Researcher: The target is the flagellar FliJ protein from Jeongeupia: MAKFRFEFLLEMAQEARERAVAAMSEAQAAEQGARDRLAQIRHYADEYRQRLTRSAQAGITVVQFRDYQLFLGKLDDATKQQAAEVARLAGETEAALARFAECEKKLKAYEALKTRHASQQSKLELAREQKLLDEFNSRRR

The starting nanobody is: QVQLQESGGGLVQAGGSLRLSCAVSGITISDYDFYWYRQAPGKQRELVAIISILDILYYADSAKGRFTISRDNTKNTVYLQMDNLKPEDTAVYYCNARSGNNSYWGQGTQVTVSS

Predicted structure:
């Protein structure tokens, strides 16, 4: 069977697709982890606000109220920072998906060329077999 | 029984450093928010730093840039690293663990910063 002359490029495309799958998987995991942390911060901040409300209704000092409010500000800042990190990682996931799609396109293109090459080799082999049969039959005479 | 034991205090010259430890038994520190407070003679107790169960931090203005709160869950211990110490940092330092309605205090450790 004659060597498919694009075999090197097919192998490179297969390797690139495998790397793109790994990169996509890593990006999706990082994004999910960041989303989980954002949910944790939001839940904790909500519980903290409820504690402040209950404490204020029961009567707390001005100093105590200030301490609660200052830390609540830090929780708001952490929420904003984590939301931005989620958005950044979502963008990285989109980029990884796009790269995977391009790698898949290239791989499919080279697979189609290999299929066409194999089909042409089969046609050439059938033609050779027919020629040999024709030569054999013409000698019986 | 829950116990919080502060250590690492002492006498230090201005500009020096100390690391306070709050060794905890009876609870798992990853389930609690931790506060460091300090109280100088004749003054009200003041908040120094907070580390939440999510490792979100707060520092009072007097501590920002000089103090670092941290925890080591494997040693069940909370720390306050104090750098560039000043005489006005002289106080008894207390750690406090809080979760919902629960609040536990240590007995405190003396920090004295000389000129």
């Amino acid at each position: 069977m004659a060597k498919f002359r694009f075999e090197f490029l097919l192998e490179m495309a297969q390797e690139a697709r495998e790397r793109a799958v790994a990169a996509m998987s890593e990006a999706q995991a990082a994004e999910q982890g960041a989303r989980d942390r954002l949910a944790q911060i939001r839940h904790y901040a909500d519980e903290y606000r409820q504690r402040l409300t209950r404490s204020a209704q029961a009567g707390i000092t001005v100093v105590q109220f200030r301490d609660y409010q200052l830390f609540l500000g830090k929780l708001d800042d952490a929420t904003k920072q984590q939301a931005a990190e989620v958005a950044r990682l979502a963008g990285e996931t989109e980029a990884a998906l796009a790269r995977f799609a391009e790698c898949e396109k290239k791989l499919k293109a080279y697979e189609a060329l290999k299929t066409r090459h194999a089909s042409q080799q089969s046609k050439l082999e059938l033609a050779r077999e027919q020629k040999l049969l024709d030569e054999f039959n013409s000698r019986r005479r | 029984q829950v116990q919080l034991q502060e250590s690492g205090g002492g006498l230090v010259q201005a500009g020096g450093s100390l690391r306070l430890s709050c060794a905890v038994s009876g609870i798992t520190i990853s389930d609690y928010d931790f506060y460091w407070y300090r109280q100088a003679p004749g003054k009200q107790r003041e908040l120094v730093a907070i580390i939440s169960i999510l490792d979100i931090l707060y520092y009072a203005d007097s501590a920002k840039g000089r103090f670092t709160i941290s925890r080591d869950n494997t040693k069940n211990t909370v720390y306050l690293q104090m750098d560039n110490l000043k005489p006005e940092d002289t106080a008894v330092y207390y750690c406090n663990a809080r979760s919902g309605n629960n609040s536990y205090w240590g007995q405190g450790t003396q920090v004295t910063v000389s000129s």

Modeller: All structures and binding effects here are computed predictions, not laboratory measurements.

Researcher: Numbering each chain sequentially, what does R98Q do in the nanobody's CDR3, where the arginine only grazes target Y68?

Modeller: The swap is predicted to be helpful, and this mutant becomes the template. Q98 just brushes target R51. Removing a positive charge near that arginine may ease repulsion, though such faint contacts cannot settle the reason.

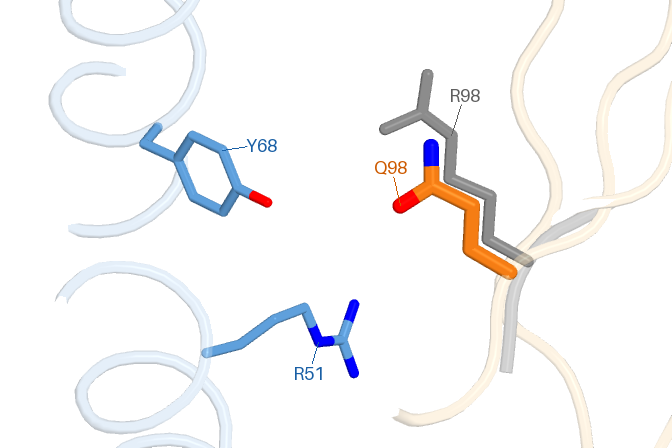
R98Q beside target R51 and Y68, with the old side chain gray, the new one orange and target residues blue. Throughout, dashed lines are the polar contacts of just the one model drawn; some don't hold up in repeat predictions, and the text doesn't count them.

Researcher: In CDR2, Y58 rests against target L70 and F71. What about Y58L?

Modeller: That is expected to reduce affinity, so the tyrosine stays. Leucine keeps both partners and also reaches target K74, but a flat aromatic ring probably fits this surface better than a branched chain.

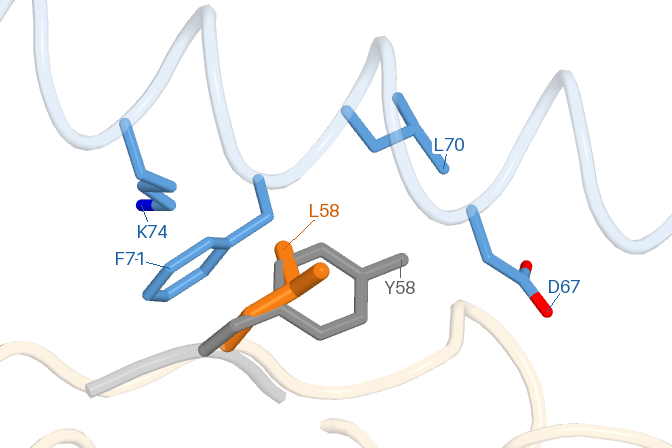
Y58L with target D67, L70, F71 and K74.

Researcher: Also in CDR2, L54 lies against target Q40, I41 and Y44, with a backbone hydrogen bond to R37, while L57 skims target F71 and K74. How does L54Q with L57D fare?

Modeller: It is a large predicted loss, and the template stands. The mutant has no reliable placement on the target. Glutamine may be too polar for the leucine's site, but the aspartate could equally be responsible.

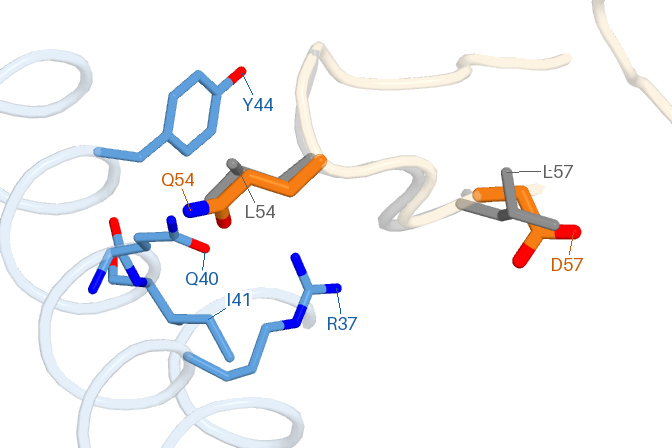
L54Q and L57D, overlaid on the template's pose, with target R37, Q40, I41 and Y44.

Researcher: Suppose only L57 changes, with its light touch on target F71 and K74. What does L57Y do?

Modeller: It is predicted to be harmless, with no gain to carry forward. Tyrosine skims the same two residues, suggesting a position at the edge of the interface. Elsewhere, binder Y35 gains a hydrogen bond to target Y48, without evident benefit.

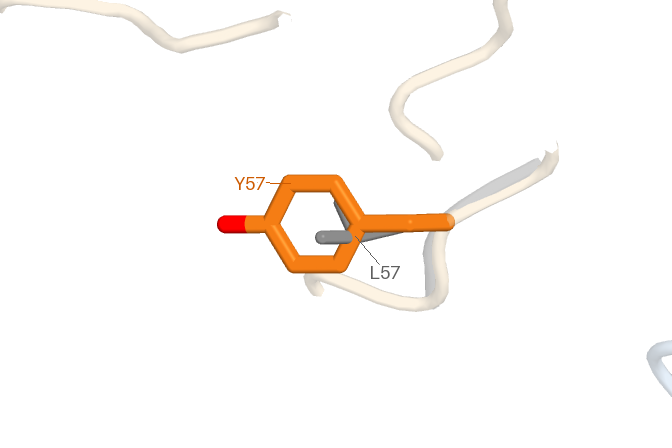
L57Y, with no target residue near enough to draw.

Researcher: CDR2's I50 sits against target F71, and L54 against target Q40, I41 and Y44. What if I50F and L54F come together?

Modeller: The pair is expected to reduce affinity sharply and is dropped. No convincing bound arrangement emerges. Both swaps are hydrophobic, so bulk or shape is the likelier problem, though neither ring can be singled out.

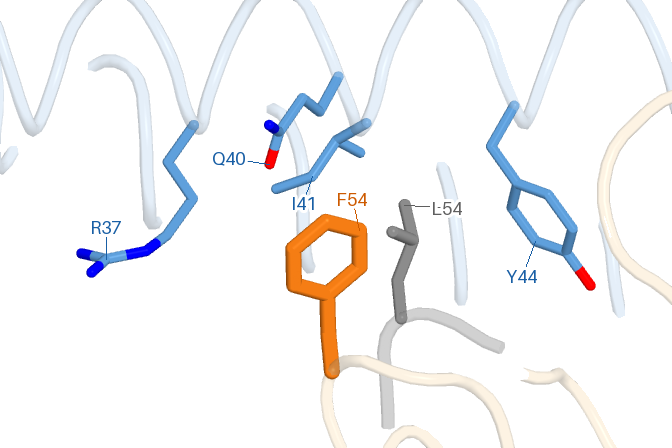
L54F with target R37, Q40, I41 and Y44.

Researcher: S52 in CDR2 nestles against target Y44 and F71. What happens with S52T?

Modeller: It is predicted to be very harmful, so serine remains. The mutant's position on the target becomes uncertain. Threonine keeps the hydroxyl and adds only a methyl group, which suggests there is almost no spare room beside these two rings.

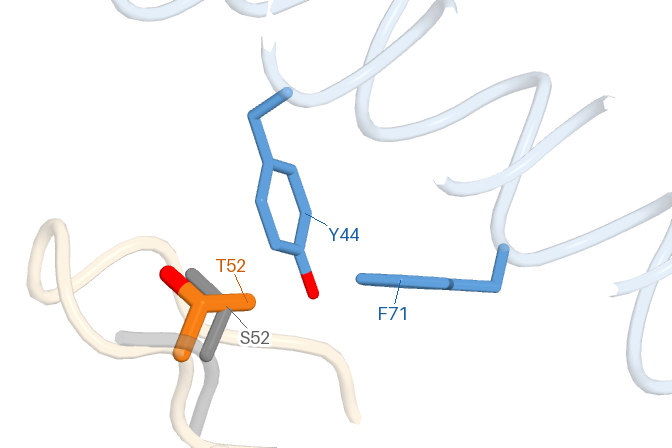
S52T with target Y44 and F71.

Researcher: And L57E together with Y58L? The old leucine brushes target F71 and K74, and the tyrosine leans on target L70 and F71.

Modeller: A large predicted loss follows, leaving the template as it is. The complex has no dependable geometry. Y58L alone was less damaging, so the glutamate appears to add to the harm, at least in this combination, despite the nearby target lysine.

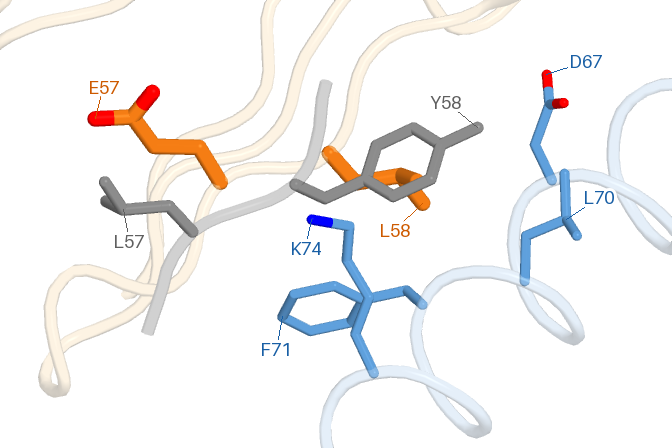
Y58L and L57E with target D67, L70, F71 and K74.

Researcher: What about L54Y alone, replacing the leucine that meets target Q40, I41 and Y44 and bonds to R37 through its backbone?

Modeller: Affinity is expected to fall steeply, and the swap is set aside. The nanobody finds no clear docking position. This time the effect belongs to position 54, where a long ring with a polar tip probably cannot fit against the target helix.

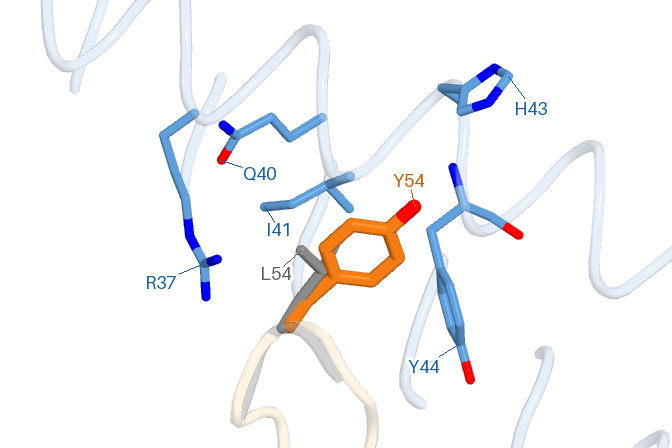
L54Y, overlaid on the template's pose, with target R37, Q40, I41, H43 and Y44.

Researcher: And L54I, at that same site against target R37, Q40, I41 and Y44?

Modeller: This one is expected to enhance affinity, and it joins Q98 in the template. Isoleucine keeps the same packing partners and the backbone bond to R37. It is the same size as leucine but branches nearer the backbone, which may give a snugger fit. Binder Y35 also bonds to target Y48, although that bond brought no predicted gain with L57Y.

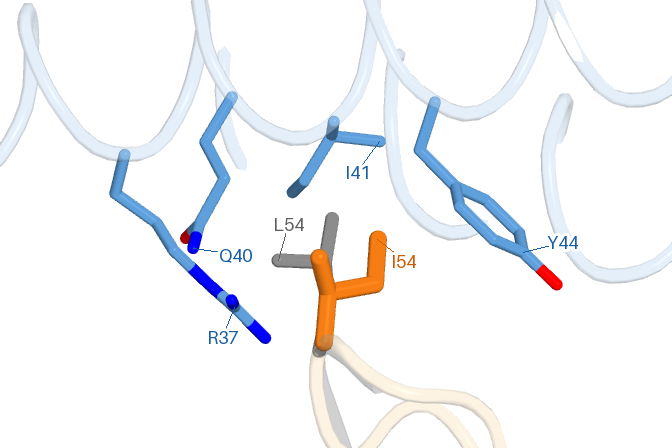
L54I with target R37, Q40, I41 and Y44.

Researcher: I54 now covers target Q40, I41 and Y44, and its CDR2 neighbour I56 contacts target I41, F71, L75 and A78. What do I54T and I56P do together?

Modeller: They are predicted to be strongly harmful, so both isoleucines stay. No trustworthy binding mode remains. Threonine makes a hydrophobic contact smaller and more polar, while proline restricts the backbone and could distort the loop. Either might account for the result.

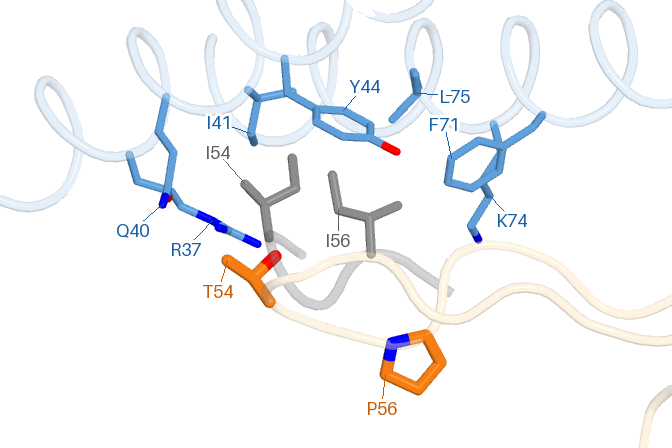
I56P and I54T, overlaid on the template's pose, with target R37, Q40, I41, Y44, F71, K74 and L75.

Researcher: Y58 lies on target L70 and F71, and G100 in CDR3 hardly reaches target R51 and R54. How does Y58F with G100R compare?

Modeller: Together they give a predicted gain, and both enter the template. F58 keeps the tyrosine's partners, so the hydroxyl looks dispensable. R100 settles against target E47, where its positive charge may be welcome, and makes a backbone hydrogen bond to target R54. Meanwhile, binder Y35 and N101 lose their hydrogen bonds to target Y48 and R54, respectively. The credit cannot be divided between the swaps.

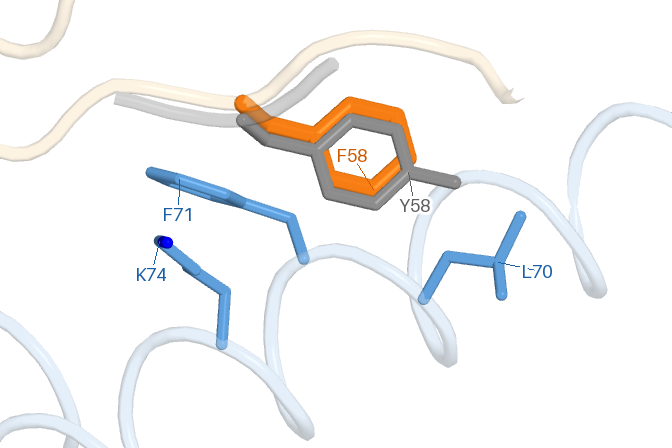
Y58F with target L70, F71 and K74.

Researcher: What does I54V do to the isoleucine's hold on target R37, Q40, I41 and Y44?

Modeller: The swap is predicted to be harmful, and isoleucine is retained. Valine keeps Y44 and the backbone bond to R37 but lets go of Q40 and I41. Binder S52 also loses target F71, and binder I56 loses target I41. One carbon fewer seems to underfill the site and loosen the surrounding loop.

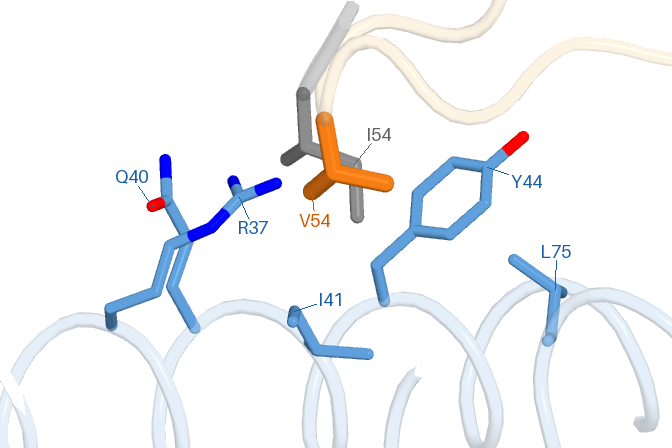
I54V with target R37, Q40, I41, Y44 and L75.

Researcher: How about S52M, replacing the serine tucked against target Y44 and F71?

Modeller: The predicted loss is large, so the template keeps serine. The mutant cannot be placed with confidence. Methionine is flexible and often suits aromatic neighbours, but like threonine it is bigger than serine, which again points to a lack of space.

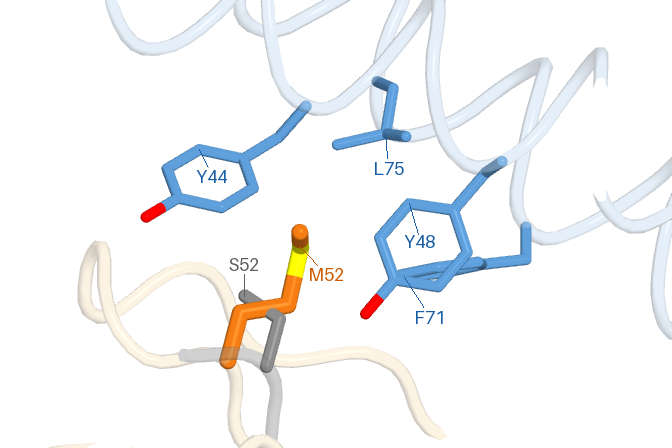
S52M with target Y44, Y48, F71 and L75.

Researcher: D33 in CDR1 forms a salt bridge with target R51 and both rests on and hydrogen-bonds to target Y44. I50 touches target F71. What comes of D33N plus I50F?

Modeller: That mutant is expected to reduce affinity greatly and goes no further. Its bound structure is unresolved. Asparagine lacks the charge for a salt bridge, and phenylalanine may crowd F71. I50F also appeared in an earlier large predicted loss, so this does not prove that the charge is essential.

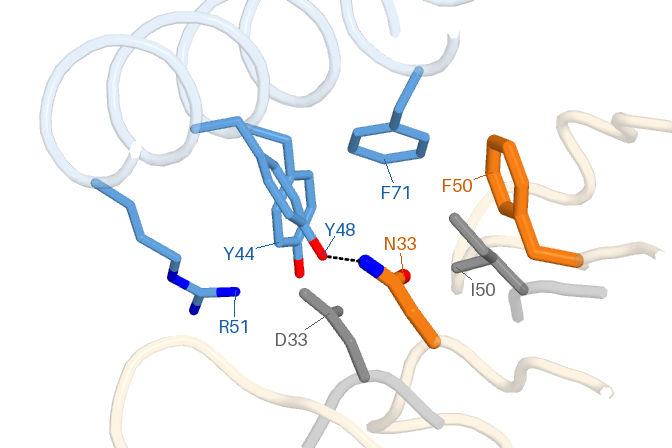
D33N and I50F with target Y44, Y48, R51 and F71.

Researcher: What of L57M, where the leucine only skims target F71 and K74?

Modeller: Predicted affinity is essentially unchanged, and leucine stays. Methionine makes the same glancing contacts. As with tyrosine, the side chain probably lies too far out for its shape to matter much.

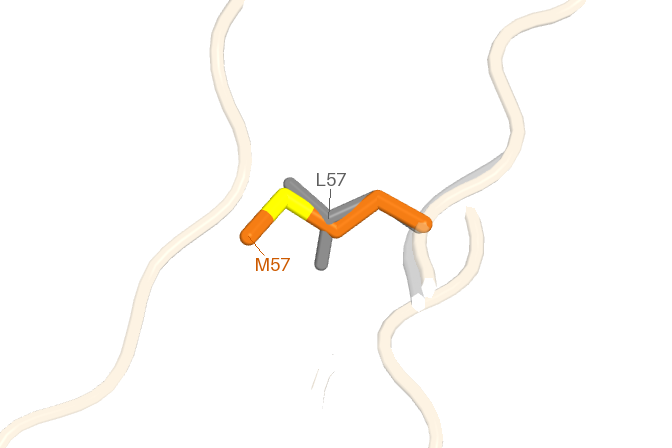
L57M, with no target residue near enough to draw.

Researcher: In the current template, Q98 lightly touches target R51 and Y68. What does Q98E do?

Modeller: It is predicted to be neutral, so the template keeps glutamine. Glutamate brushes the same residues without forming a salt bridge to R51. Shedding arginine at this position seems to matter more than adding a negative charge.

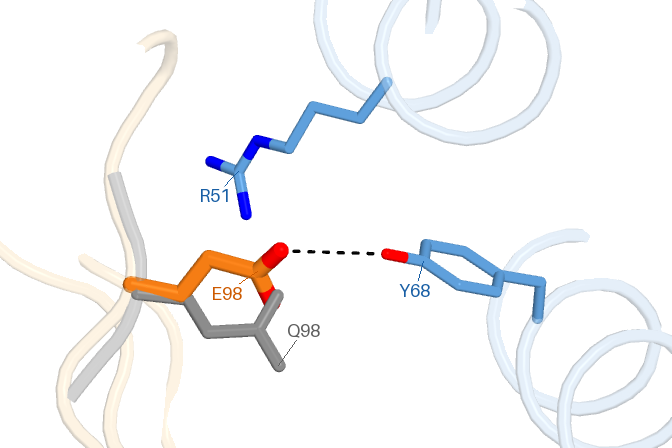
Q98E with target R51 and Y68.

Researcher: R100 lies against target E47, with its backbone bonded to target R54. And R100K?

Modeller: The swap is predicted to be harmless but no better, and arginine remains. Lysine keeps the backbone bond and gives up the packing against E47, so that packing appears to contribute little. Both residues are positive, leaving the role of charge untested.

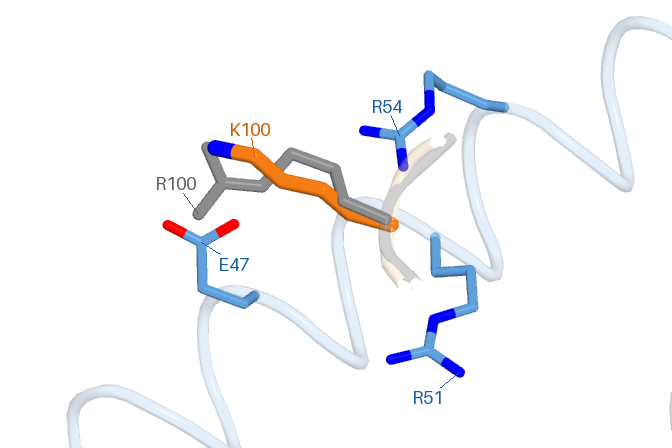
R100K with target E47, R51 and R54.

Researcher: Y35 in CDR1 grazes target Y48 and R51, and S99 in CDR3 grazes target R51. What happens with Y35E and S99G?

Modeller: The outcome is a predicted loss, and neither is kept. E35 makes no consistent target contact, G99 still brushes R51, and binder I56 loses its packing against target F71. Removing the ring or making CDR3 more flexible might shift the nanobody, but the contacts do not show which.

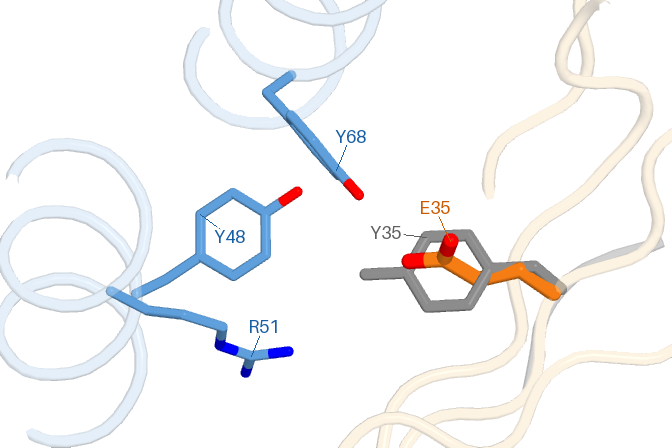
Y35E with target Y48, R51 and Y68.

Researcher: Which design comes out best overall?

Modeller: The template carrying L54I, Y58F, R98Q and G100R. It is predicted to bind far better than the starting nanobody, with a confidently modelled interface.

Its sequence is: QVQLQESGGGLVQAGGSLRLSCAVSGITISDYDFYWYRQAPGKQRELVAIISIIDILFYADSAKGRFTISRDNTKNTVYLQMDNLKPEDTAVYYCNAQSRNNSYWGQGTQVTVSS

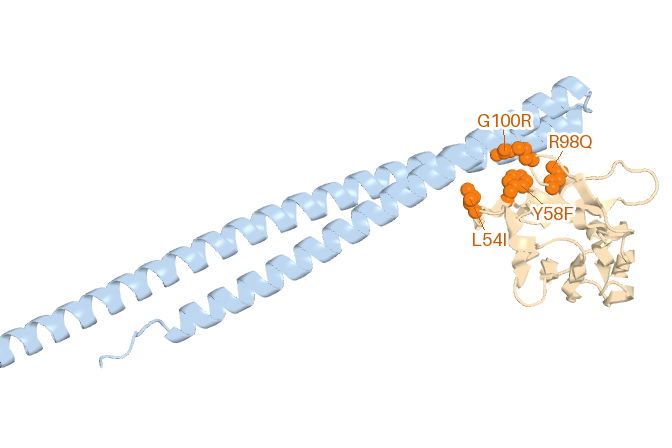
The final complex, with the target pale blue, the nanobody pale orange and side chains that differ from the start as orange spheres.

Researcher: What does this target want from a binder?

Modeller: The predictions favor a closely fitted, mostly hydrophobic CDR2 against the target's helices, centred on target Y44 and F71. Binder position 54 does best with isoleucine, as leucine is less favorable, valine seems too short and tyrosine too bulky. Position 52 favors a small serine, and position 58 an aromatic ring against target L70 and F71. Binder I50, I53 and I56 complete the patch, and framework L47 rests on target D67, though none was changed alone.

Around that patch, the best design pairs binder D33 with target R51 and Y44, and bonds the backbone of position 100, either arginine or lysine, to target R54. Position 98 prefers glutamine or glutamate to arginine, while 57 accepts leucine, methionine or tyrosine.

The predictions argue against enlarging 52, changing the size of 54 or replacing the ring at 58 with leucine. Phenylalanine at 50, proline at 56 and acidic residues at 57 also warrant caution, although each appeared only alongside another swap.